Researcher: The target is a bacterial phosphoglycerate mutase: MGKKLYLVRHGETQFNVEHRVQGWCDSPLTARGREQARTVGRYFEERGIAFDHVYCSTSERASDTLELMTSMPYTRLRGLKEMNFGKLEGLPDYLCAKTPEECVSYYLPFGGDSSDWVRDRMVETLTQVMSQEGHERVLAVSHGGANYNFLRAVYHAAKEELARGWGNCLILVFDFEDGVFSFEQAIRLE

The starting binder is a nanobody: EVQLVESGGGVVQPGGSLRLSCAASGFTLSLHIMYWYRQAAGIERELIARITRQGEIDYVDSVKGRFTISRDNSENTMYLQMNSLRAEDTGLYYCAKIGDIEEDGPPEYIWGQGTLVTVSS

Here is the predicted structure of the unmutated complex.
Amino acid sequence: MGKKLYLVRHGETQFNVEHRVQGWCDSPLTARGREQARTVGRYFEERGIAFDHVYCSTSERASDTLELMTSMPYTRLRGLKEMNFGKLEGLPDYLCAKTPEECVSYYLPFGGDSSDWVRDRMVETLTQVMSQEGHERVLAVSHGGANYNFLRAVYHAAKEELARGWGNCLILVFDFEDGVFSFEQAIRLE
Amino acid sequence: EVQLVESGGGVVQPGGSLRLSCAASGFTLSLHIMYWYRQAAGIERELIARITRQGEIDYVDSVKGRFTISRDNSENTMYLQMNSLRAEDTGLYYCAKIGDIEEDGPPEYIWGQGTLVTVSS
């Protein structure tokens, strides 16, 4: 029986509402963001989905989201952080790359990350997490760009999934077997 | 201790071939995404080839069809077969991996020392 990863985007933040670039910079969850997180927690409880280990990004918006979803102790991992947008952090998001393909190099002159780096570190981080003994059902809270970059590494139709909506608290479910992720489903509670 | 040691560089004429090796110690190479980078004088390091845990391979367009990445898991070694070498392939060649996860530390590449490839007539 294979292992399962539940990978969740943090709840709505002030910068999400304001349409401001939010990678390594941070802003508080909104009231809606807090309710989104609680809704995810209720979904897991109602469906009898329990976790043996819980992780999140080192960004406060991720740990705040996680704490509203569960009371379990958790581990913060820098490998789960969002893309760094460099000098664009906090600026209006219309300044961002227009396509996922542009994200490979667009932010480098600003001191930000390549999306290929984000893809690979998410894969390496989550593979190491899931490879640990006793990690049969794992919850991890990360970010929109980080989660998309992970999905595109393991699922051929990631762009089609993105087009179906990439909202806050989107839940992505993966199977993990013999060191290999496969995408099971996206759960959209809104 | 995690180490990567590149070898196999040298001087070769245009159109020639070289095979680079990346010997890994302190970890199991086949359990990680592995990379070849090169650095020409005065330029940032450039990714040239990547191999995933499952053996999926990507190349930069400039080397596609000429270079072949491979690995020998029993020897814990990765290779780069370079054919039809050109002057612009001259540079220092590195292998790399992403470091292990740590709560406090950022994930960063771990690099070897590099092996020099010179393509000249």
């Amino acid at each position: 029986m294979g292992k399962k990863l539940y990978l969740v985007r943090h709840g709505e933040t002030q910068f999400n509402v304001e349409h401001r670039v939010q990678g390594w910079c941070d802003s508080p969850l909104t009231a809606r963001g807090r309710e989104q997180a609680r809704t995810v927690g209720r979904y897991f409880e109602e469906r009898g989905i329990a976790f043996d280990h819980v992780y999140c990004s080192t960004s406060e918006r991720a740990s705040d989201t996680l704490e509203l979803m569960t009371s379990m102790p958790y581990t913060r991992l820098r490998g789960l952080k969002e893309m760094n947008f460099g000098k664009l952090e906090g600026l209006p998001d219309y300044l961002c790359a227009k396509t996922p393909e542009e994200c490979v190099s667009y932010y480098l002159p600003f001191g930000g990350d390549s999306s290929d780096w984000v893809r690979d570190r998410m894969v390496e981080t989550l593979t190491q997490v899931m490879s640990q003994e006793g990690h049969e059902r794992v919850l991890a809270v990360s970010h929109g760009g980080a989660n998309y970059n992970f999905l595109r590494a393991v699922y051929h139709a990631a762009k089609e999934e993105l087009a179906r909506g990439w909202g806050n608290c989107l839940i992505l479910v993966f199977d993990f077997e013999d060191g290999v992720f496969s995408f099971e489903q996206a759960i959209r509670l809104e | 201790e995690v180490q990567l040691v590149e070898s196999g560089g040298g001087v070769v004429q245009p159109g020639g071939s070289l095979r680079l090796s990346c010997a890994a110690s302190g970890f199991t190479l086949s359990l990680h995404i592995m990379y070849w980078y090169r650095q020409a004088a005065g330029i940032e390091r450039e990714l040239i080839a990547r191999i995933t845990r499952q053996g999926e391979i990507d190349y930069v367009d400039s080397v596609k069809g000429r270079f072949t990445i491979s690995r020998d898991n029993s020897e814990n070694t990765m290779y780069l077969q370079m054919n039809s070498l050109r002057a612009e392939d001259t540079g220092l060649y590195y292998c790399a991996k992403i470091g292990d996860i740590e709560e406090d530390g950022p994930p960063e590449y771990i690099w070897g020392q590099g092996t020099l490839v010179t393509v000249s007539s």

How does it sit on the target?

Modeller: Every structure and binding outcome here is computed rather than measured. Numbering runs sequentially along each chain, without an antibody scheme.

The binder sits mainly on the target helix running from Trp117 to Ser131. In CDR1, His32 and the backbone of Ile33 hydrogen-bond to target Glu124, and Tyr35 to target Asp120. In CDR2, Arg50 forms a salt bridge with that aspartate, while Gln54 rests against target Val180. In CDR3, Ile98, Pro107 and Tyr109 gather around target Trp117, and Ile101 meets target Thr125 and Gln128. Each trial is compared with the template, meaning the best design so far.

Researcher: With P107D in CDR3, would the binder hold the target more firmly?

Modeller: No, it is predicted to hold far less firmly. Binder Pro107 nestles against target Arg78, Gly79, Trp117 and Arg121, whereas the aspartate variant cannot be placed reliably. Two nearby arginines might seem to suit an acid, but without a dependable pose the contacts cannot explain the result. The starting design remains the template.

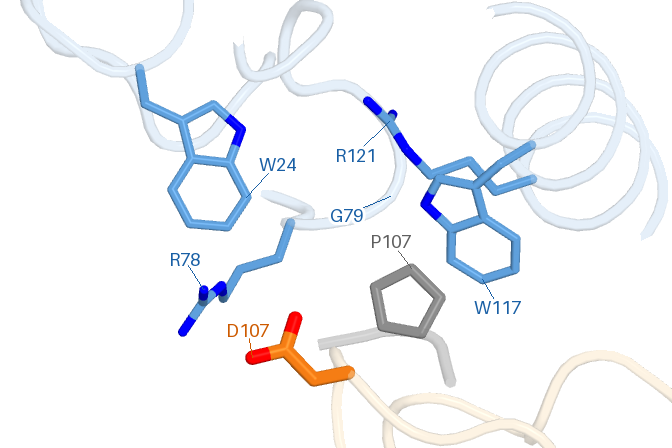
P107D laid onto the earlier pose, with the old side chain gray, the new one orange, and target Trp24, Arg78, Gly79, Trp117 and Arg121 blue. Dashes in these pictures mark polar contacts in a single prediction; the description keeps to bonds found in a majority of the models.

Researcher: Does P107T, at the same position, do anything to binding?

Modeller: Yes, it strengthens predicted binding. Of the proline's four target partners, threonine keeps only Arg121, and binder Ile33 loses contact with target Val123. The gain is therefore not explained by added contacts. A small, uncharged residue without proline's ring may let the loop settle more comfortably. P107T enters the template.

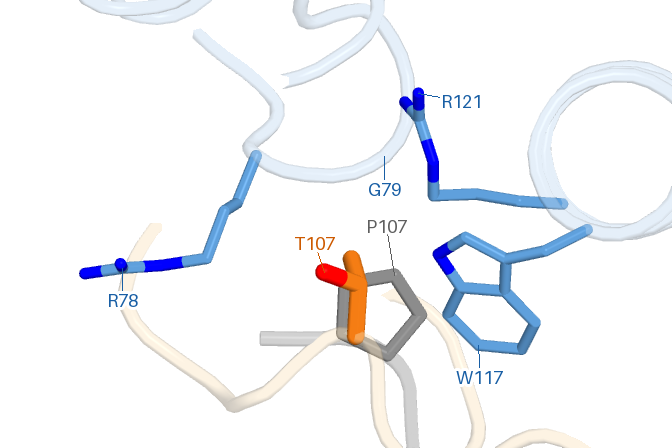
P107T with target Arg78, Gly79, Trp117 and Arg121.

Researcher: Would E103R in CDR3 help or hurt the interaction?

Modeller: It is predicted to hurt, so Glu103 stays. The binder's glutamate brushes target Thr58, Arg76, Leu77 and Arg78, while arginine finds no lasting contact. That patch already carries two positive side chains, so reversing the charge plausibly turns a loose attraction into repulsion.

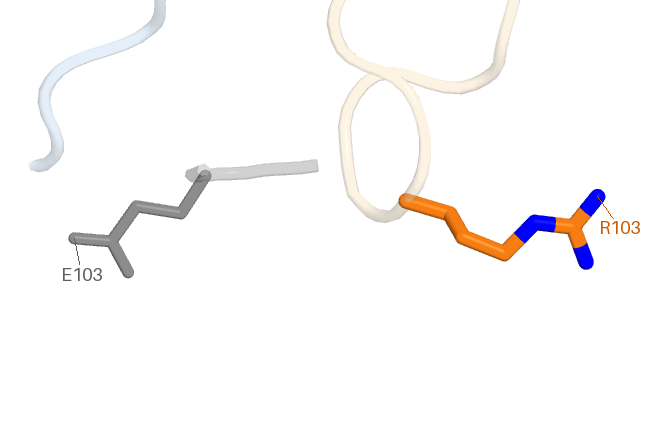
E103R, with the old binder laid onto the new pose and no target residue close enough to draw.

Researcher: Would the binder grip more firmly with E108Y, also in CDR3?

Modeller: No, the expected grip is far weaker, and the substitution is dropped. Binder Glu108 has no stable target partner, and the tyrosine variant has no trustworthy pose. Direct contacts do not account for this, though the glutamate might support the loop's shape or charge balance.

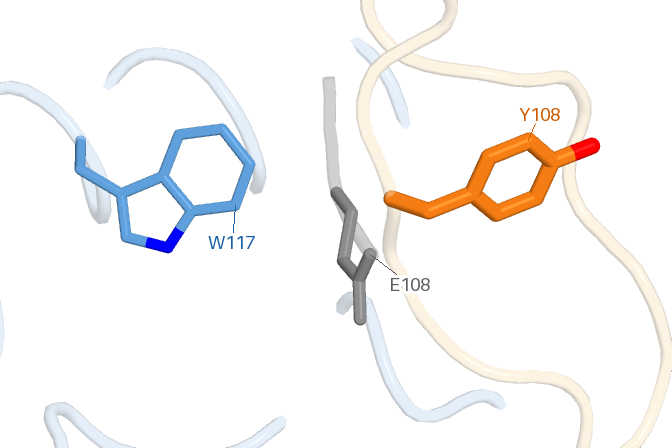
E108Y with target Trp117.

Researcher: Does the CDR3 pair I98L/D100L affect binding at all?

Modeller: Yes, it weakens modelled binding. Binder residue 98 lies against target Trp117, Asp120 and Glu124 either way, and residue 100 still only grazes target Gln128. The changes appear elsewhere: binder Asp104 gains a salt bridge to target Arg78, and binder Pro106 meets target Glu124 and Thr125, while binder Ile101 loses Thr125. The loop seems to rearrange unprofitably, but neither substitution can be blamed alone. The template is unchanged.

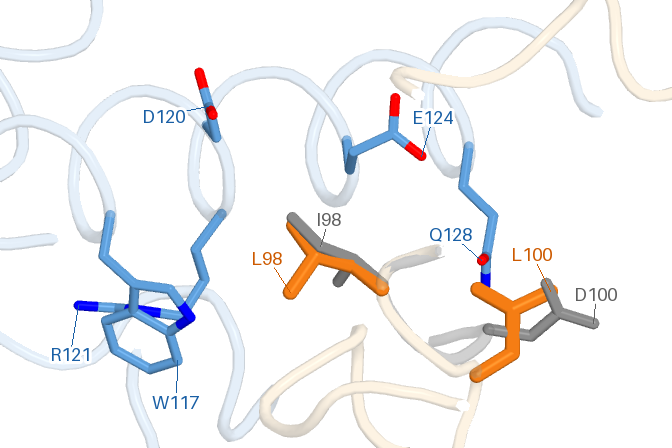
I98L/D100L with target Trp117, Asp120, Arg121, Glu124 and Gln128.

Researcher: Would R53N in CDR2 help or hurt?

Modeller: It helps in the prediction and is carried forward. Binder Arg53 simply leans on target Thr127, whereas asparagine hydrogen-bonds to both Thr127 and the backbone of target Gly179, in a loop. A short amide appears to have the right reach for these polar groups. Nearby, binder His32 gains packing against target Glu124 and Gln128, and binder Ile33 trades its packing against Glu124 for target Val123.

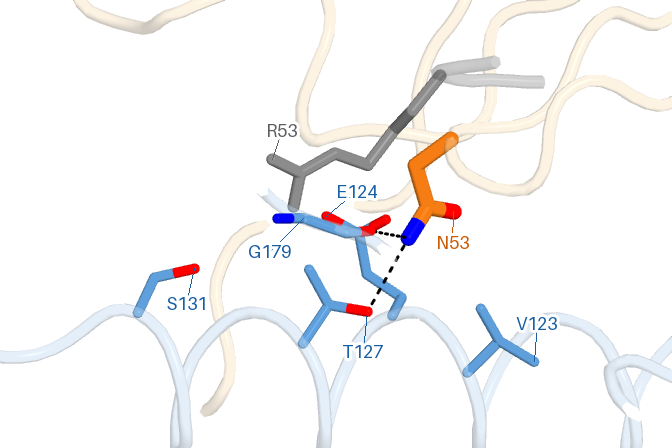
R53N with target Val123, Glu124, Thr127, Ser131 and Gly179.

Researcher: With I57L in CDR2, would the binder hold on more firmly?

Modeller: No, it is predicted to hold about as firmly as before. Neither isoleucine nor leucine makes a persistent target contact here, and the two are alike in size and hydrophobicity. The template keeps Ile57.

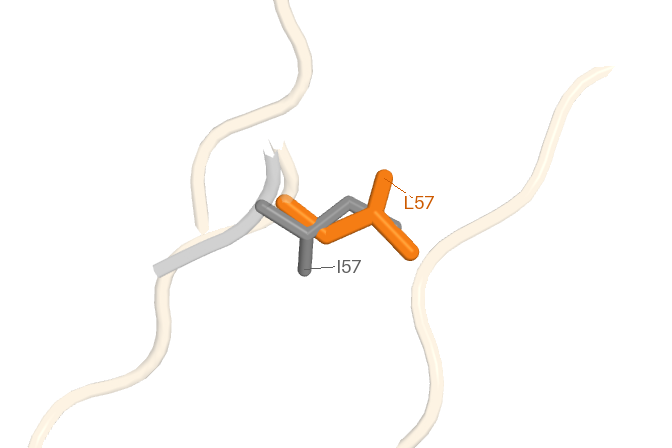
I57L, with no target residue near enough to draw.

Researcher: Does R50Q/N53Q, both in CDR2, do anything to binding?

Modeller: Yes, it greatly weakens computed binding and is not kept. In the template, binder Arg50 pairs with target Asp120, despite the like charge of target Arg119 nearby, and binder Asn53 bonds to target Thr127 and Gly179. The variant has no reliable placement. Removing the charge at 50 and lengthening the amide at 53 could each be costly, but this trial cannot separate them.

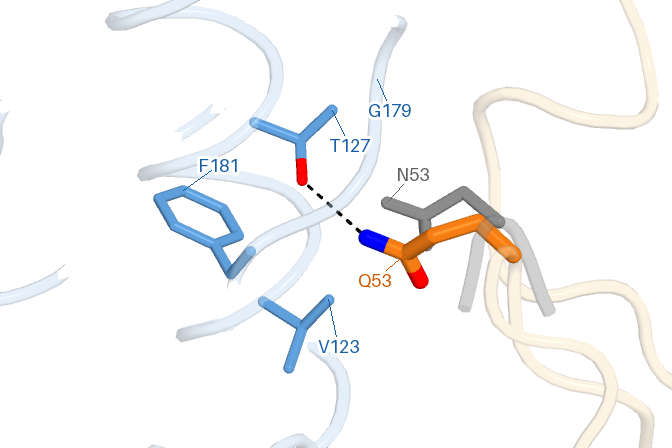
The N53Q substitution with target Val123, Thr127, Gly179 and Phe181.

Researcher: Would L31N in CDR1 help or hurt the interaction?

Modeller: It is expected to hurt, so Leu31 remains. The leucine lightly touches target Thr127, Ser131 and Gly179, and asparagine maintains none of that. Binder Gln54 also loses its packing with target Val154 and its hydrogen bond to the backbone of target Phe181, while binder Ile101 leaves target Leu77. A lightly engaged residue may thus help seat the wider interface.

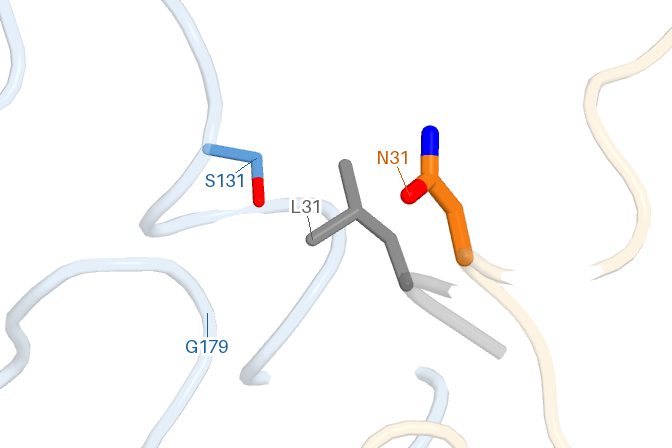
L31N with target Ser131 and Gly179.

Researcher: Would E56R in CDR2 give the binder a firmer hold?

Modeller: No, the predicted hold is weaker, and the template stands. Binder Glu56 just reaches target Ala153. Arginine instead brings a positive charge close to target Arg119, making repulsion a likely explanation. Binder Ile101 also loses contact with target Leu77.

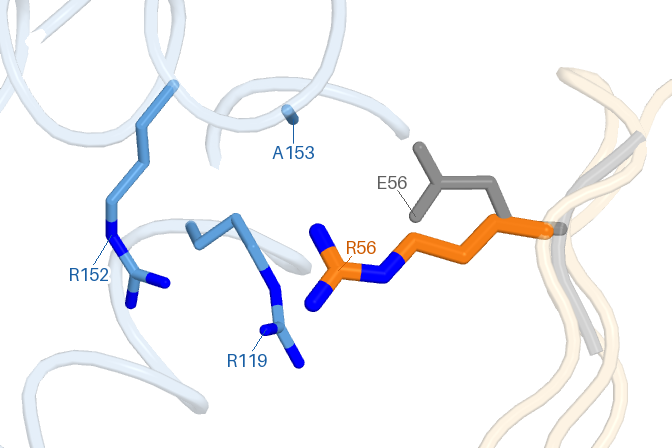
E56R with target Arg119, Arg152 and Ala153.

Researcher: Does Y35H in CDR1 make any difference to binding?

Modeller: Yes, modelled binding becomes much weaker, so Tyr35 is retained. Both side chains hydrogen-bond to target Asp120, and the variant even adds a salt bridge between binder Lys97 and target Glu124. These contacts leave the loss unexplained. Tyrosine's larger ring or longer reach may matter, since preserving the hydrogen bond is not enough.

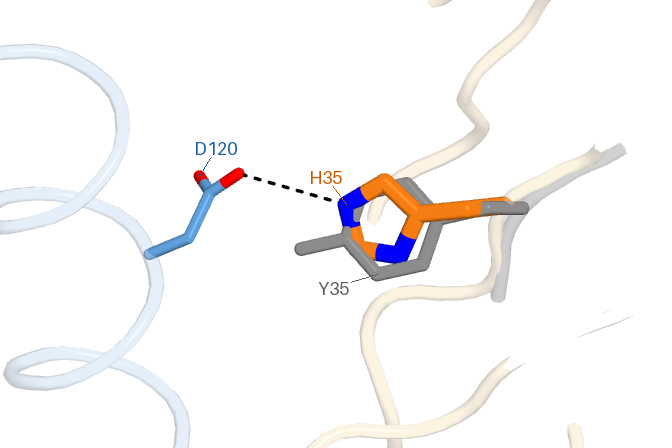
Y35H with target Asp120.

Researcher: Would E103L in CDR3 help or hurt?

Modeller: It hurts badly in the prediction and is discarded. In the current template, binder Glu103 rests against target Thr75 and shares a backbone-to-backbone hydrogen bond with target Arg78. Leucine only skims target Arg76, Leu77 and Arg78, and binder Ile101 loses its packing with Leu77. Together with E103R, this suggests that a negative side chain helps hold the loop beside this basic patch.

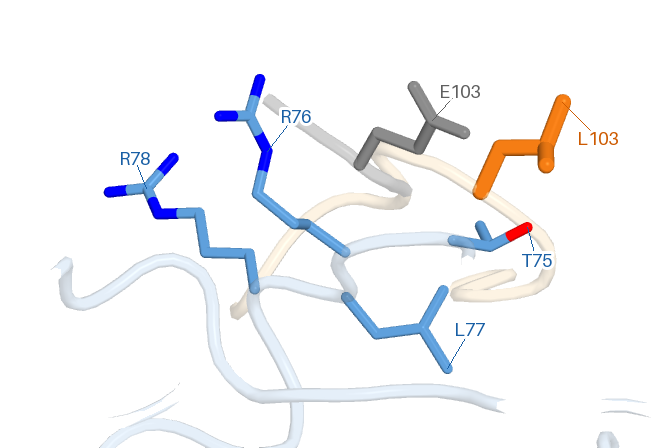
E103L with target Thr75, Arg76, Leu77 and Arg78.

Researcher: With D58S in CDR2, would the binder attach more firmly?

Modeller: No, computed binding is about the same. Neither aspartate nor serine engages the target consistently, which fits the lack of effect from removing this charge. Asp58 stays in the template.

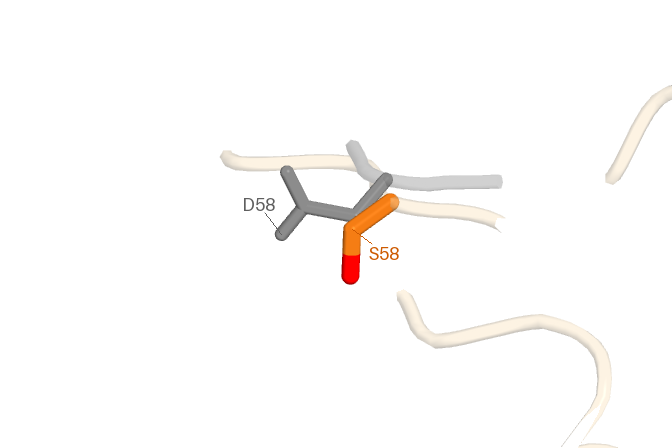
D58S, with no target residue within drawing range.

Researcher: Does E56D/T107D, spanning CDR2 and CDR3, do anything to binding?

Modeller: Yes, it strengthens predicted binding, and both substitutions join the template. Binder residue 56 stays acidic and still only grazes target Ala153. Binder Thr107, which in this template lies against target Trp117, gives way to an aspartate that forms a salt bridge with target Arg78.

That bridge is a plausible contributor, but the pair shares the credit. Aspartate at 107 fares very poorly in the starting design, so its effect seems to depend on the rest of the binder, which now includes Asn53 and Asp56.

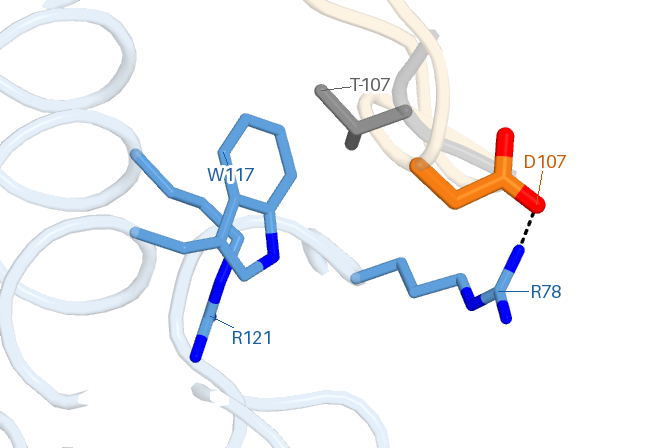
The T107D substitution with target Arg78, Trp117 and Arg121.

Researcher: Would I57L in CDR2 help or hurt on this template?

Modeller: It is predicted to help, and Leu57 is adopted. As before, neither side chain has a steady partner on the target, so contacts do not explain why a previously neutral substitution now pays. An indirect effect on CDR2, perhaps involving neighbouring Asp56, is possible.

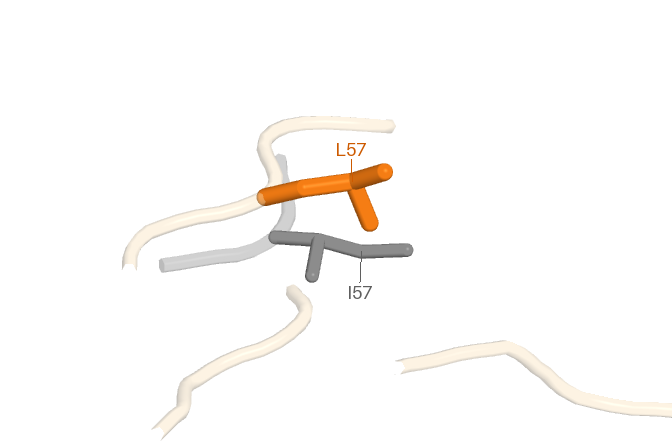
I57L, with no target residue close enough to be shown.

Researcher: With L31K/N53L, in CDR1 and CDR2, would the binder hold more firmly?

Modeller: No, far less firmly according to the prediction, so the template stands. Binder Leu31 brushes target Thr127, Ser131 and Gly179, and binder Asn53 hydrogen-bonds within the same patch. The variant cannot be positioned with confidence. A leucine side chain cannot make the amide's bonds, and lysine brings charge to uncharged partners, so either or both could be responsible.

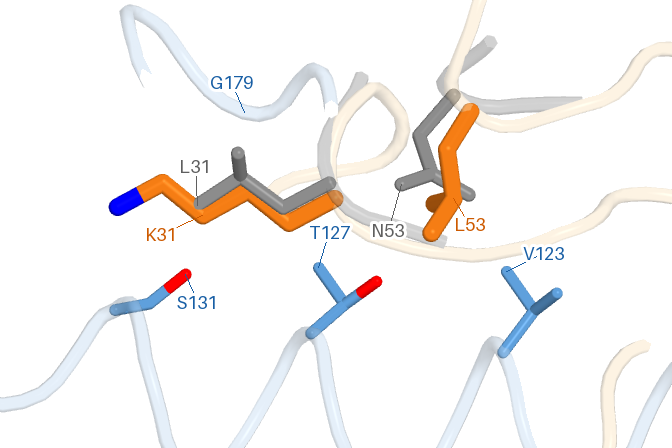
L31K/N53L laid onto the earlier pose, with target Val123, Thr127, Ser131 and Gly179.

Researcher: Does L31W/I33L in CDR1 change binding at all?

Modeller: Yes, it sharply weakens predicted binding and is not adopted. Where binder Leu31 makes only glancing contact, tryptophan presses against target Ser131, Phe176, Asp178 and Gly179. Binder Leu33 keeps isoleucine's partners, target Asp120 and Val123.

Elsewhere, binder His32 loses target Gln128, which now hydrogen-bonds to the backbones of binder Gly99 and Ile101. Ile101 also moves from target Arg78 and Arg121 to target Thr125. The added contacts may come at the expense of overall fit, though neither substitution is isolated.

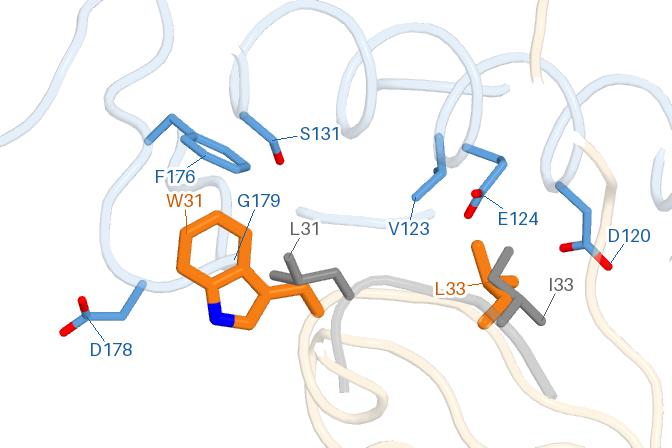
L31W/I33L with target Asp120, Val123, Glu124, Ser131, Phe176, Asp178 and Gly179.

Researcher: Which design is best overall?

Modeller: The one carrying R53N/E56D/I57L/P107D relative to the start. It is predicted to bind far better than the starting design, and its interface is modelled with confidence.

Its sequence is: EVQLVESGGGVVQPGGSLRLSCAASGFTLSLHIMYWYRQAAGIERELIARITNQGDLDYVDSVKGRFTISRDNSENTMYLQMNSLRAEDTGLYYCAKIGDIEEDGPDEYIWGQGTLVTVSS

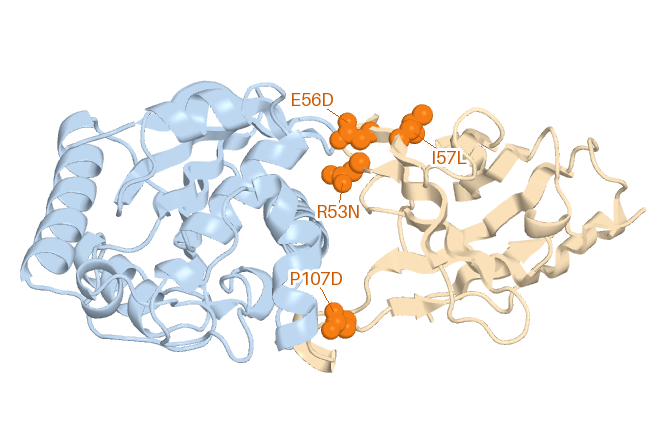
The whole final complex, with the target pale blue, the binder pale orange and the side chains that differ from the start as orange spheres.

Researcher: What does this target want from a binder?

Modeller: The predictions favor polar partners for the acids on the target's helix: binder Tyr35 and Arg50 for Asp120, and binder His32 for Glu124. Hydrophobic packing accompanies them, with binder Ile33 against target Val123 and binder Ile98 and Tyr109 against target Trp117. Of these binder residues, only Tyr35 is tested alone.

In CDR2, they favor a short amide at 53 linking target Thr127 and Gly179, beside binder Gln54 bonding to the backbone of target Phe181. In CDR3, they favor acidic residues near the patch around target Arg78, particularly binder Glu103. In the final model, binder Ile101 and Glu102 engage that arginine and binder Pro106 meets target Trp24. The salt bridge from binder Asp107 is not among the main final contacts, and both Asp107 and Leu57 appear to depend on their background.

The predictions disfavor arginine at binder positions 56 and 103, which lie near target arginines, as well as leucine at 103, histidine at 35 and tyrosine at 108. They also favor keeping binder Leu31, since every variant that replaces it fares worse, however slight its own contacts look.